Researcher: A methionine lies amid the hydrophobic side chains of this site, with arginines along its rim. The target is the nitrogen regulatory IIA component of the PTS system from Hyphomicrobiales, and the binder is an 87-residue minibinder.

Target sequence: MKISELITPDRVVARIAAPNRRQVIKELSRIAAESVGLNRDDIFEAVVSRRGSMTIGLGRGTAIPHATVRGIDRPVGVFARLDPAVDFEAVDGIPADIVMLVLAPEGDERPLLVAMSCVARSMRDSALVSRLRTAKDAEALYLLLTSDAWQGAEPALAEASTGT

Starting binder: GEEEIIHALKVSAVRLLDSFIDLYDEAEKQGDKENADKALSGIAAALRLKAALNSGEGVTVKEYIAMNDKIVKDNKELKKKVDEAAQ

Modelled complex:
């Protein structure tokens, strides 16, 4: 699975300014709901409920709030940068400025786990995360997240000039 | 004390999660569906331990340690299998 299978341009947000984790999740839930035609309160409750309150602060300023929801047939992601950074209870104590909400279909845990593995692997790539933190806008963020340059095997060679 | 043990278990859960993600990626490269499925089960178990530690509901510290020890054992066994298949 690739990040490009999780996100579309309307689910990449260059900045969320919110005072706490709950308000961040509320905004991410709204964006997901509008994008895929779901009820935002259902998404929010799934992420923050006692059973689904698995907001994972991975450390190094990254977090992956996640849940299963009805009404989708495959995993859905929402990427955002947070400014200011927000506490997601990471074990290293570093507040998150990079978050990806991951939603997956109810009834089968496997699609959620595969999507979370994909996102977590990308968030551990310090070169990618550094570029995400300095990208100009949502379009640049989307291209960074979906470019094959981070997908492992070989860097994409730009035989076209990259700067003049 | 008990707070220090809970913190150490949270650190362990995140480290186990990272390790199982690496094992999943390697098993997928090897085309080994059985080991990939075991790695996904390990990811699920690490996530559940982290969630249980955050909620604190109905489980003793001794029970959390037992959960962690089982996941650590499963991680070591899978890592050995994945490393052997890489030969």
């Amino acid at each position: 699975m690739k990040i490009s299978e999780l996100i579309t341009p309307d689910r990449v947000v260059a900045r969320i300014a919110a005072p706490n984790r709950r308000q961040v999740i509320k905004e991410l839930s709204r964006i997901a709901a509008e994008s895929v035609g779901l009820n935002r309160d259902d998404i929010f409750e799934a992420v923050v409920s006692r059973r689904g309150s698995m907001t994972i602060g991975l450390g190094r300023g990254t977090a992956i709030p996640h849940a299963t929801v009805r009404g989708i047939d495959r995993p859905v992601g929402v990427f955002a940068r947070l400014d200011p950074a927000v506490d997601f209870e990471a074990v290293d104590g570093i507040p998150a400025d990079i978050v990806m909400l991951v939603l997956a279909p109810e009834g089968d845990e496997r699609p959620l786990l595969v999507a979370m593995s994909c996102v977590a692997r990308s968030m551990r790539d310090s070169a990618l995360v550094s570029r995400l933190r300095t990208a100009k806008d949502a379009e640049a963020l989307y291209l960074l997240l979906t470019s094959d340059a981070w997908q492992g095997a070989e860097p994409a060679l730009a035989e076209a000039s990259t700067g003049t | 004390g008990e707070e220090e043990i809970i913190h150490a278990l949270k650190v362990s859960a995140v480290r186990l999660l990272d390790s199982f993600i690496d094992l999943y990626d390697e098993a997928e490269k090897q085309g080994d569906k059985e080991n990939a499925d075991k790695a996904l089960s390990g990811i699920a178990a690490a996530l559940r331990l982290k969630a249980a530690l955050n909620s604190g509901e109905g489980v003793t510290v001794k029970e959390y340690i037992a959960m962690n020890d089982k996941i650590v054992k499963d991680n070591k066994e899978l890592k050995k299998k994945v490393d052997e298949a890489a030969q």

What does the binder mutation L40->W do?

Modeller: Every structure and binding effect here is a computed prediction, not an experimental measurement. L40->W is predicted to be very harmful. L40, on binder helix 2, nestles against target R110, L113 and V114, whereas the tryptophan design has no reliable placement. The large ring probably cannot fit there.

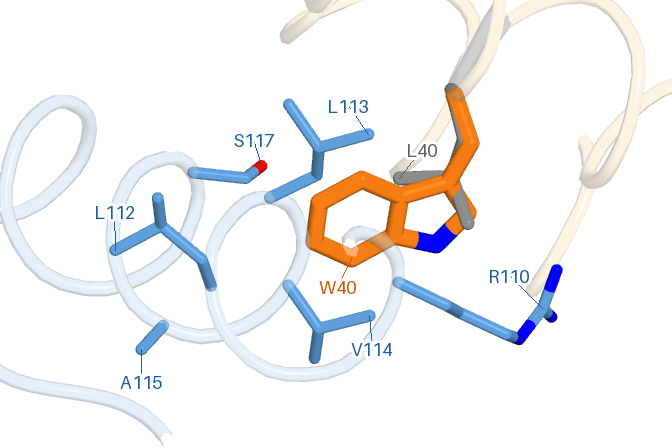
L40->W laid onto the earlier pose, with the old side chain gray, the new one orange and target residues, including R110, L113 and V114, blue. Throughout, dashed lines are the polar contacts of just the one model drawn; only those that persist from model to model count as bonds in the text.

Researcher: What about H7->F, on helix 1?

Modeller: The modelled interaction gets weaker. Both rings rest against target V91, so the contacts don't explain the difference. The starting design remains the current lead.

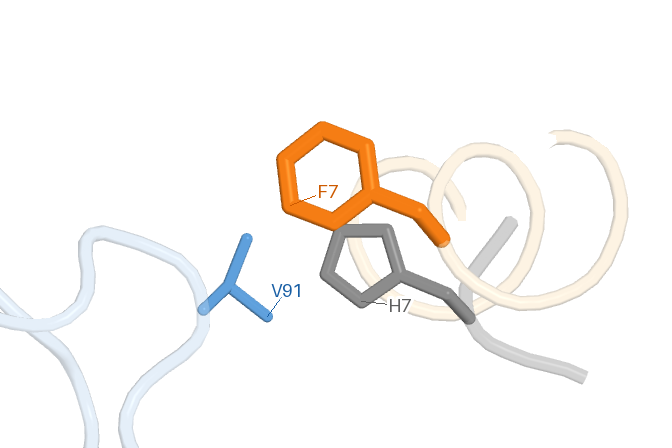
H7->F beside target V91.

Researcher: And N54->Y, on helix 2?

Modeller: That is predicted to strengthen binding. Asparagine only grazes target E89, while tyrosine lies against this loop residue and hydrogen-bonds to its backbone. A longer side chain with a polar tip seems to bridge the gap. This design becomes the current lead.

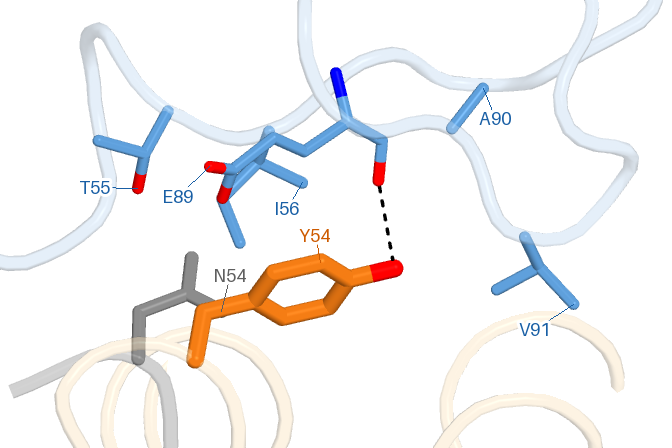
N54->Y with target I56, E89, A90 and V91.

Researcher: How do A44->T and R48->K fare together?

Modeller: By the model, that design is far less likely to bind. Binder A44 sits snugly against target L113, a contact threonine mostly loses. Neither arginine nor lysine at binder position 48 has a consistent partner here. The branched threonine may spoil a close fit, but the two effects can't be separated.

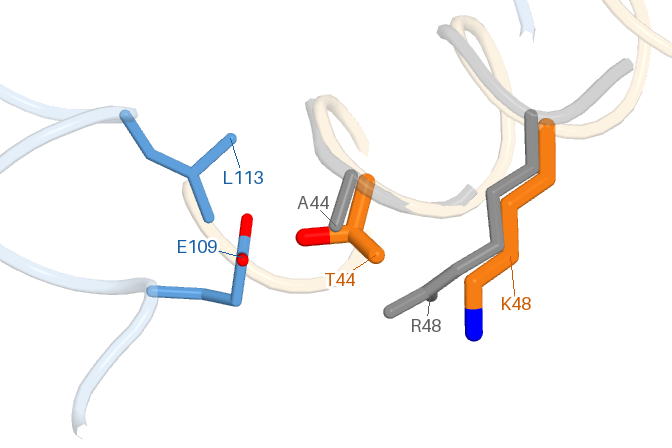
A44->T and R48->K with target E109 and L113.

Researcher: What happens with D37->I plus L47->G?

Modeller: The pair is predicted to impair binding severely. In the current lead, D37 forms a salt bridge with target R110, and L47 leans on target M116. With both replaced, no dependable complex emerges. Lost charge pairing, lost hydrophobic surface and glycine's tendency to loosen a helix could each contribute.

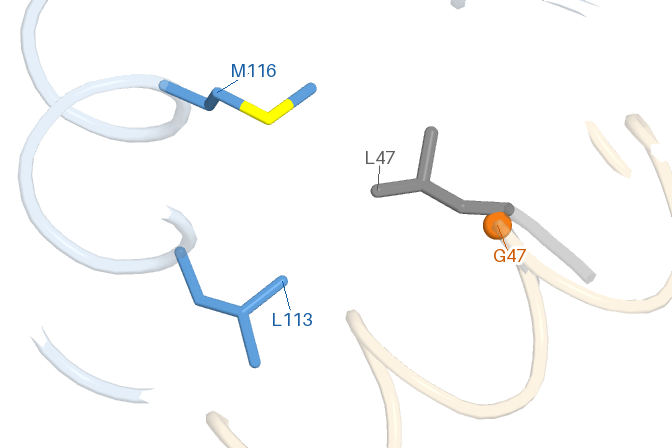
L47->G with target L113 and M116.

Researcher: And R48->L alone?

Modeller: It is predicted to be harmful. Neither side chain holds a lasting contact in this comparison, so the cause is unclear. R48 does pair with target E109 in the starting design, which suggests its charge may be useful.

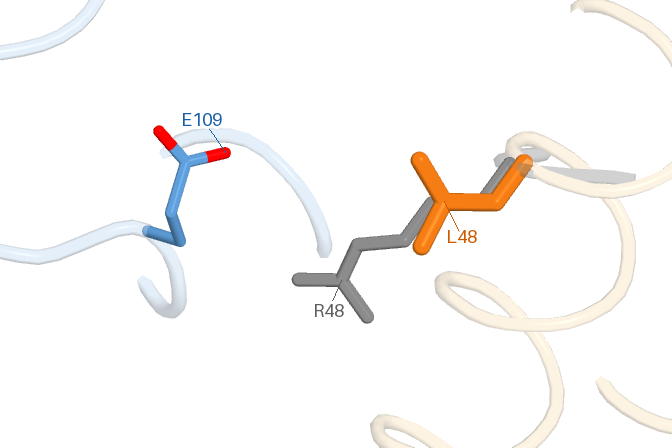
R48->L near target E109.

Researcher: What does K50->N do, also on helix 2?

Modeller: The modelled interaction gets stronger, so N50 joins Y54 in the current lead. Lysine lies against target I56, while asparagine just brushes target S53. Elsewhere, binder H7 and L40 regain target V91 and R110, respectively, and binder A51 loses target R51. The shorter, neutral side chain may help indirectly, by letting the binder settle differently.

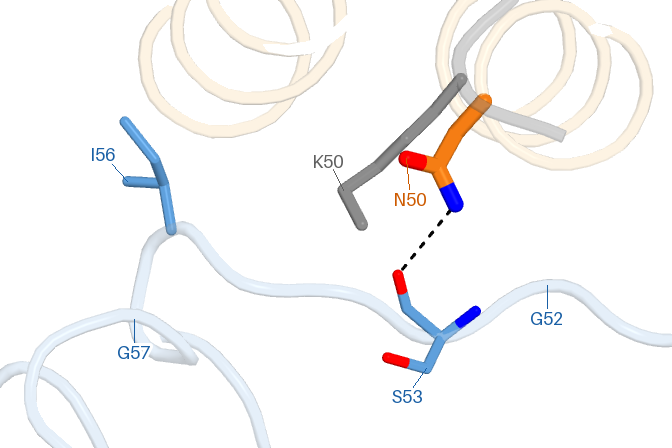
K50->N with target G52, S53, I56 and G57.

Researcher: How about its neighbour, A51->M?

Modeller: Binding is predicted to weaken sharply. Alanine only skims target G52. Methionine reaches target H66 and M116, but the binder shifts. Despite some new contacts, binder D18 loses a backbone hydrogen bond with target R124, and binder I21 and L40 leave target S117 and R110. Accommodating the long side chain apparently costs more than it returns.

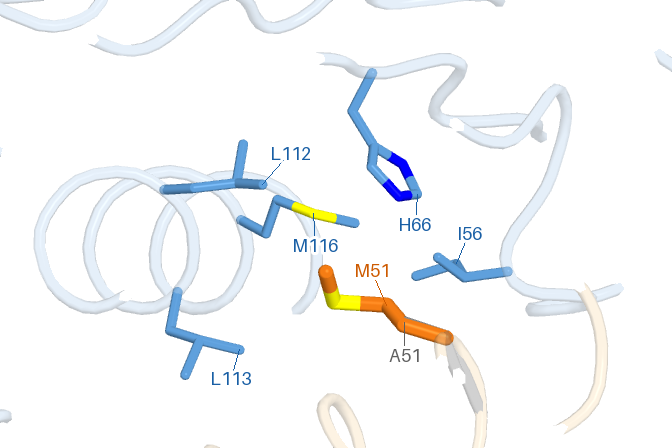
A51->M with target I56, H66 and M116, the old binder laid onto the new pose.

Researcher: What of D25->K combined with A44->N?

Modeller: Together they are predicted to be very harmful. Binder D25, on helix 1, forms a salt bridge with target R121, while lysine pairs with target D125 instead. Asparagine at binder position 44 keeps only a glancing touch on target L113. The binder moves, and its D18 and D22 lose links to target R124. Charge reversal, crowding or both could be responsible.

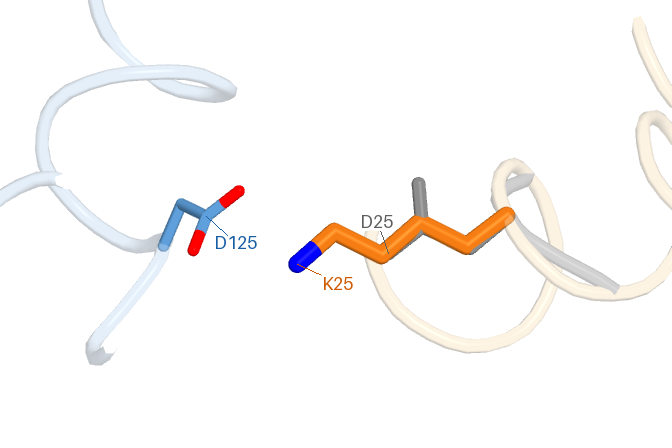
D25->K with target D125, the old binder laid onto the new pose.

Researcher: And A51->L?

Modeller: The modelled interaction gets much weaker. Where alanine skims target G52, leucine makes only faint contact with target R50, G52 and S53, and the backbone hydrogen bond between binder D18 and target R124 disappears. As with methionine, bulk here seems to disturb distant parts of the interface.

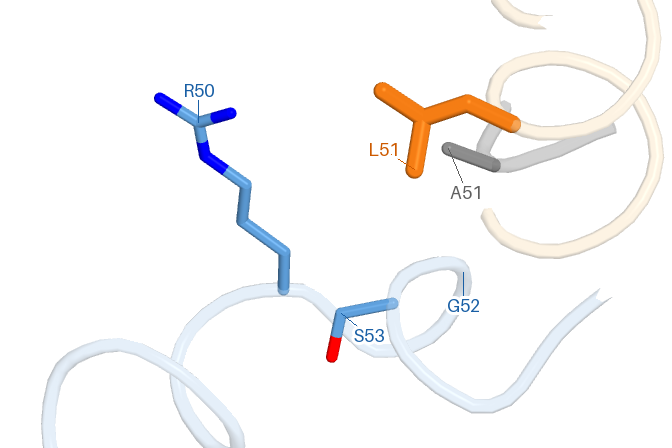
A51->L beside target R50, G52 and S53.

Researcher: What does I21->D do, on helix 1?

Modeller: It makes the design much less likely to bind, by the model. Isoleucine rests on target S117. Aspartate forms a salt bridge with target R121, but the binder repositions, its D25 no longer lies against that arginine, and its D37 loses the bridge to target R110. A new charge pair seems a poor trade for the nonpolar fit.

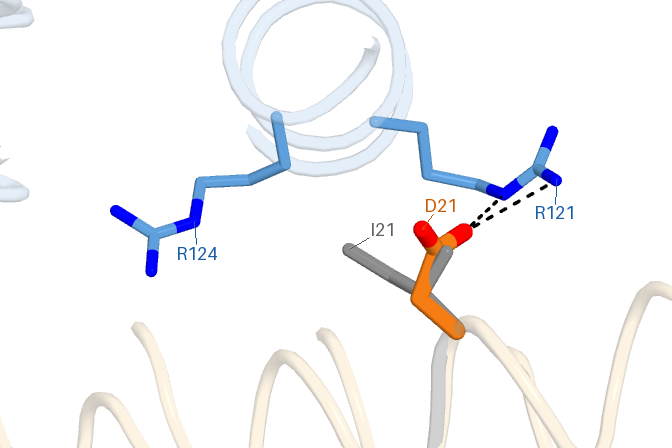
I21->D with target R121 and R124, the old binder laid onto the new pose.

Researcher: And R15->Y, on the same helix?

Modeller: That is predicted to be harmless, with no real gain. Neither residue engages the target consistently, which may be why such different chemistry is tolerated. The current lead keeps R15.

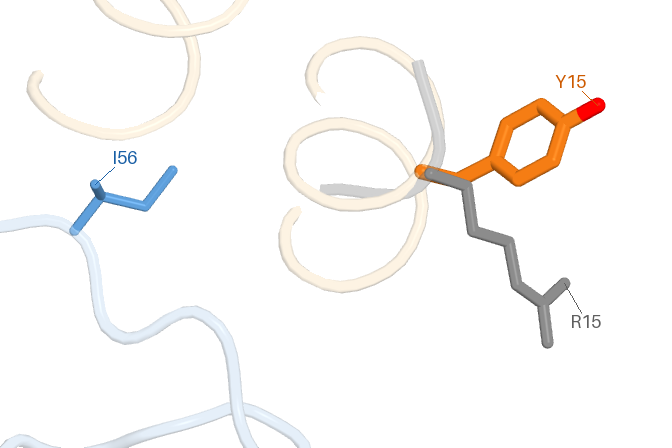
R15->Y with target I56.

Researcher: How does A51->S compare?

Modeller: Predicted binding is about unchanged. Serine adds a hydrogen bond to the backbone of target S53, while binder D25 loses its packing against target R121. Taken with methionine and leucine, this suggests that small size matters more here than polarity. A51 stays.

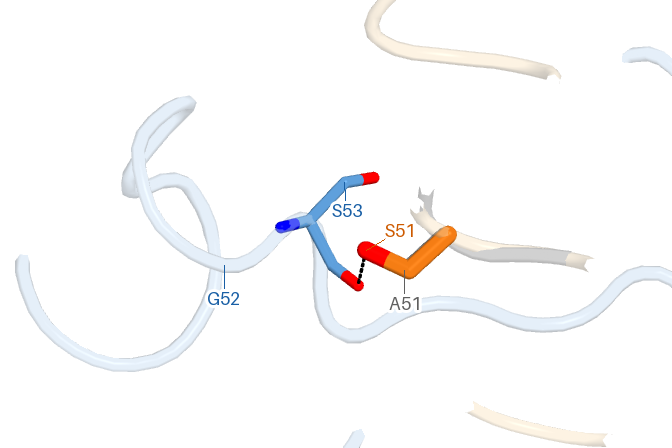
A51->S beside target G52 and S53.

Researcher: What about L17->F with D25->E, both on helix 1?

Modeller: The pair is predicted to improve binding. L17 has no stable partner, whereas phenylalanine reaches target I56, L58, M116 and A120, a hydrophobic patch spanning strand and helix. E25 still lies against target R121 but lacks aspartate's salt bridge, and binder I21 now meets that arginine too. The ring covering the patch is a plausible cause, though no design isolates it. Both mutations enter the current lead.

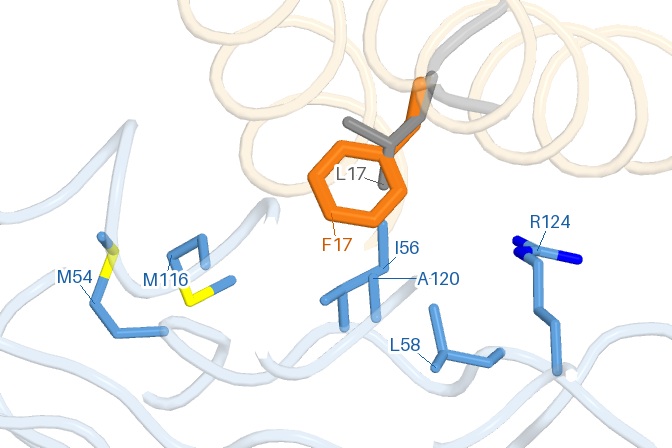
L17->F with target I56, L58, M116 and A120.

Researcher: And L47->Q, on helix 2?

Modeller: It is predicted to weaken binding. Leucine touches both target I56 and M116, while glutamine keeps only I56. Binder D18 also loses its salt bridge to target R124. A polar amide probably suits this greasy surface less well.

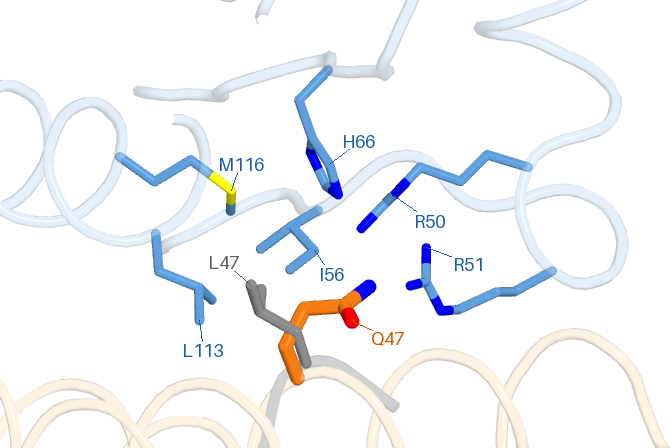
L47->Q with target I56, H66, L113 and M116.

Researcher: What does H7->F do in the current lead?

Modeller: Here it is predicted to be harmless, though no better, so H7 stays. Either ring meets target V91, and binder V14 loses touch with target L58. The contacts don't show why the same mutation does worse in the starting design.

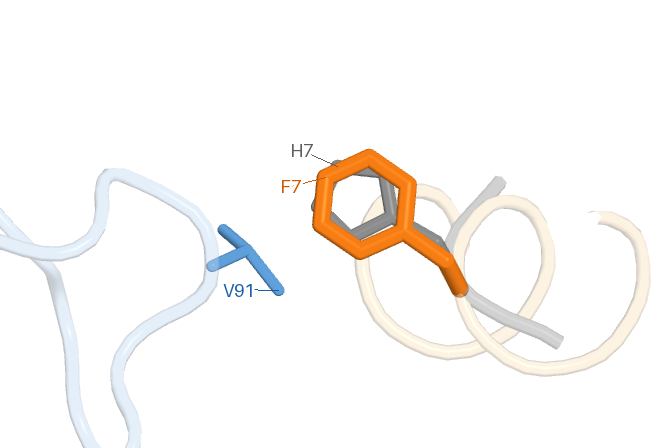
H7->F next to target V91.

Researcher: And S55->N, on helix 2?

Modeller: The modelled interaction stays about as strong. Serine has no regular partner, and asparagine reaches target G52, but that loop contact seems to add little. The current lead keeps S55.

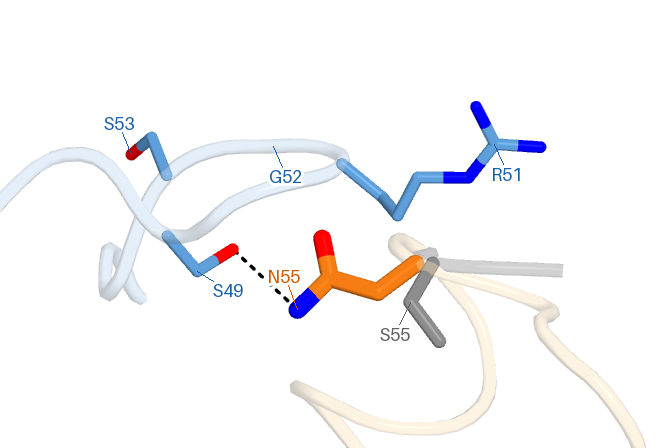
S55->N with target S49, R51, G52 and S53.

Researcher: Which design is best overall?

Modeller: The one carrying L17->F, D25->E, K50->N and N54->Y. By the model, it is far more likely to bind than the start, and its interface is predicted with confidence.

Its sequence: GEEEIIHALKVSAVRLFDSFIDLYEEAEKQGDKENADKALSGIAAALRLNAALYSGEGVTVKEYIAMNDKIVKDNKELKKKVDEAAQ

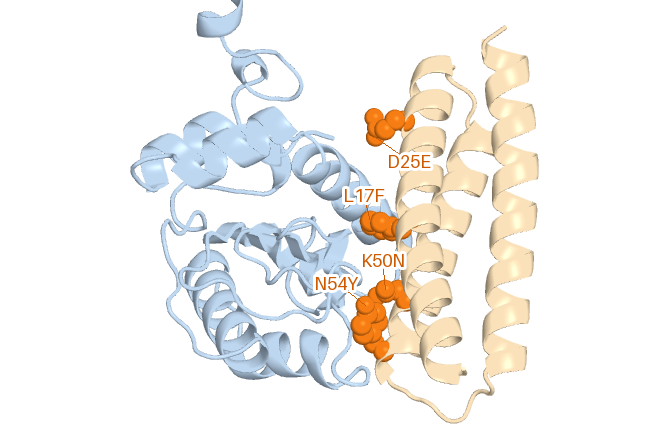
The whole final complex, with the target pale blue, the binder pale orange and side chains that differ from the start as orange spheres.

Researcher: So what does this target want from a binder?

Modeller: The predictions favor a hydrophobic centre. Binder F17 and L47 together cover target I56, L58, M116 and A120, while binder I21, L40 and A44 follow the target helix around L113 and S117. Around that centre they favor acidic side chains facing arginines, with binder D18, E25 and D37 opposite target R124, R121 and R110. They also prefer arginine to leucine at binder position 48, asparagine to lysine at 50, and a tyrosine at 54 that reaches the backbone of target E89.

On the binder, they argue against tryptophan at 40, aspartate at 21, glutamine at 47 and bulky residues at 51, where alanine or serine fits. Position 44 is probably best kept small too, though that evidence comes only from paired mutations. An added contact is no guarantee of better predicted binding, especially when the binder has to shift to make it.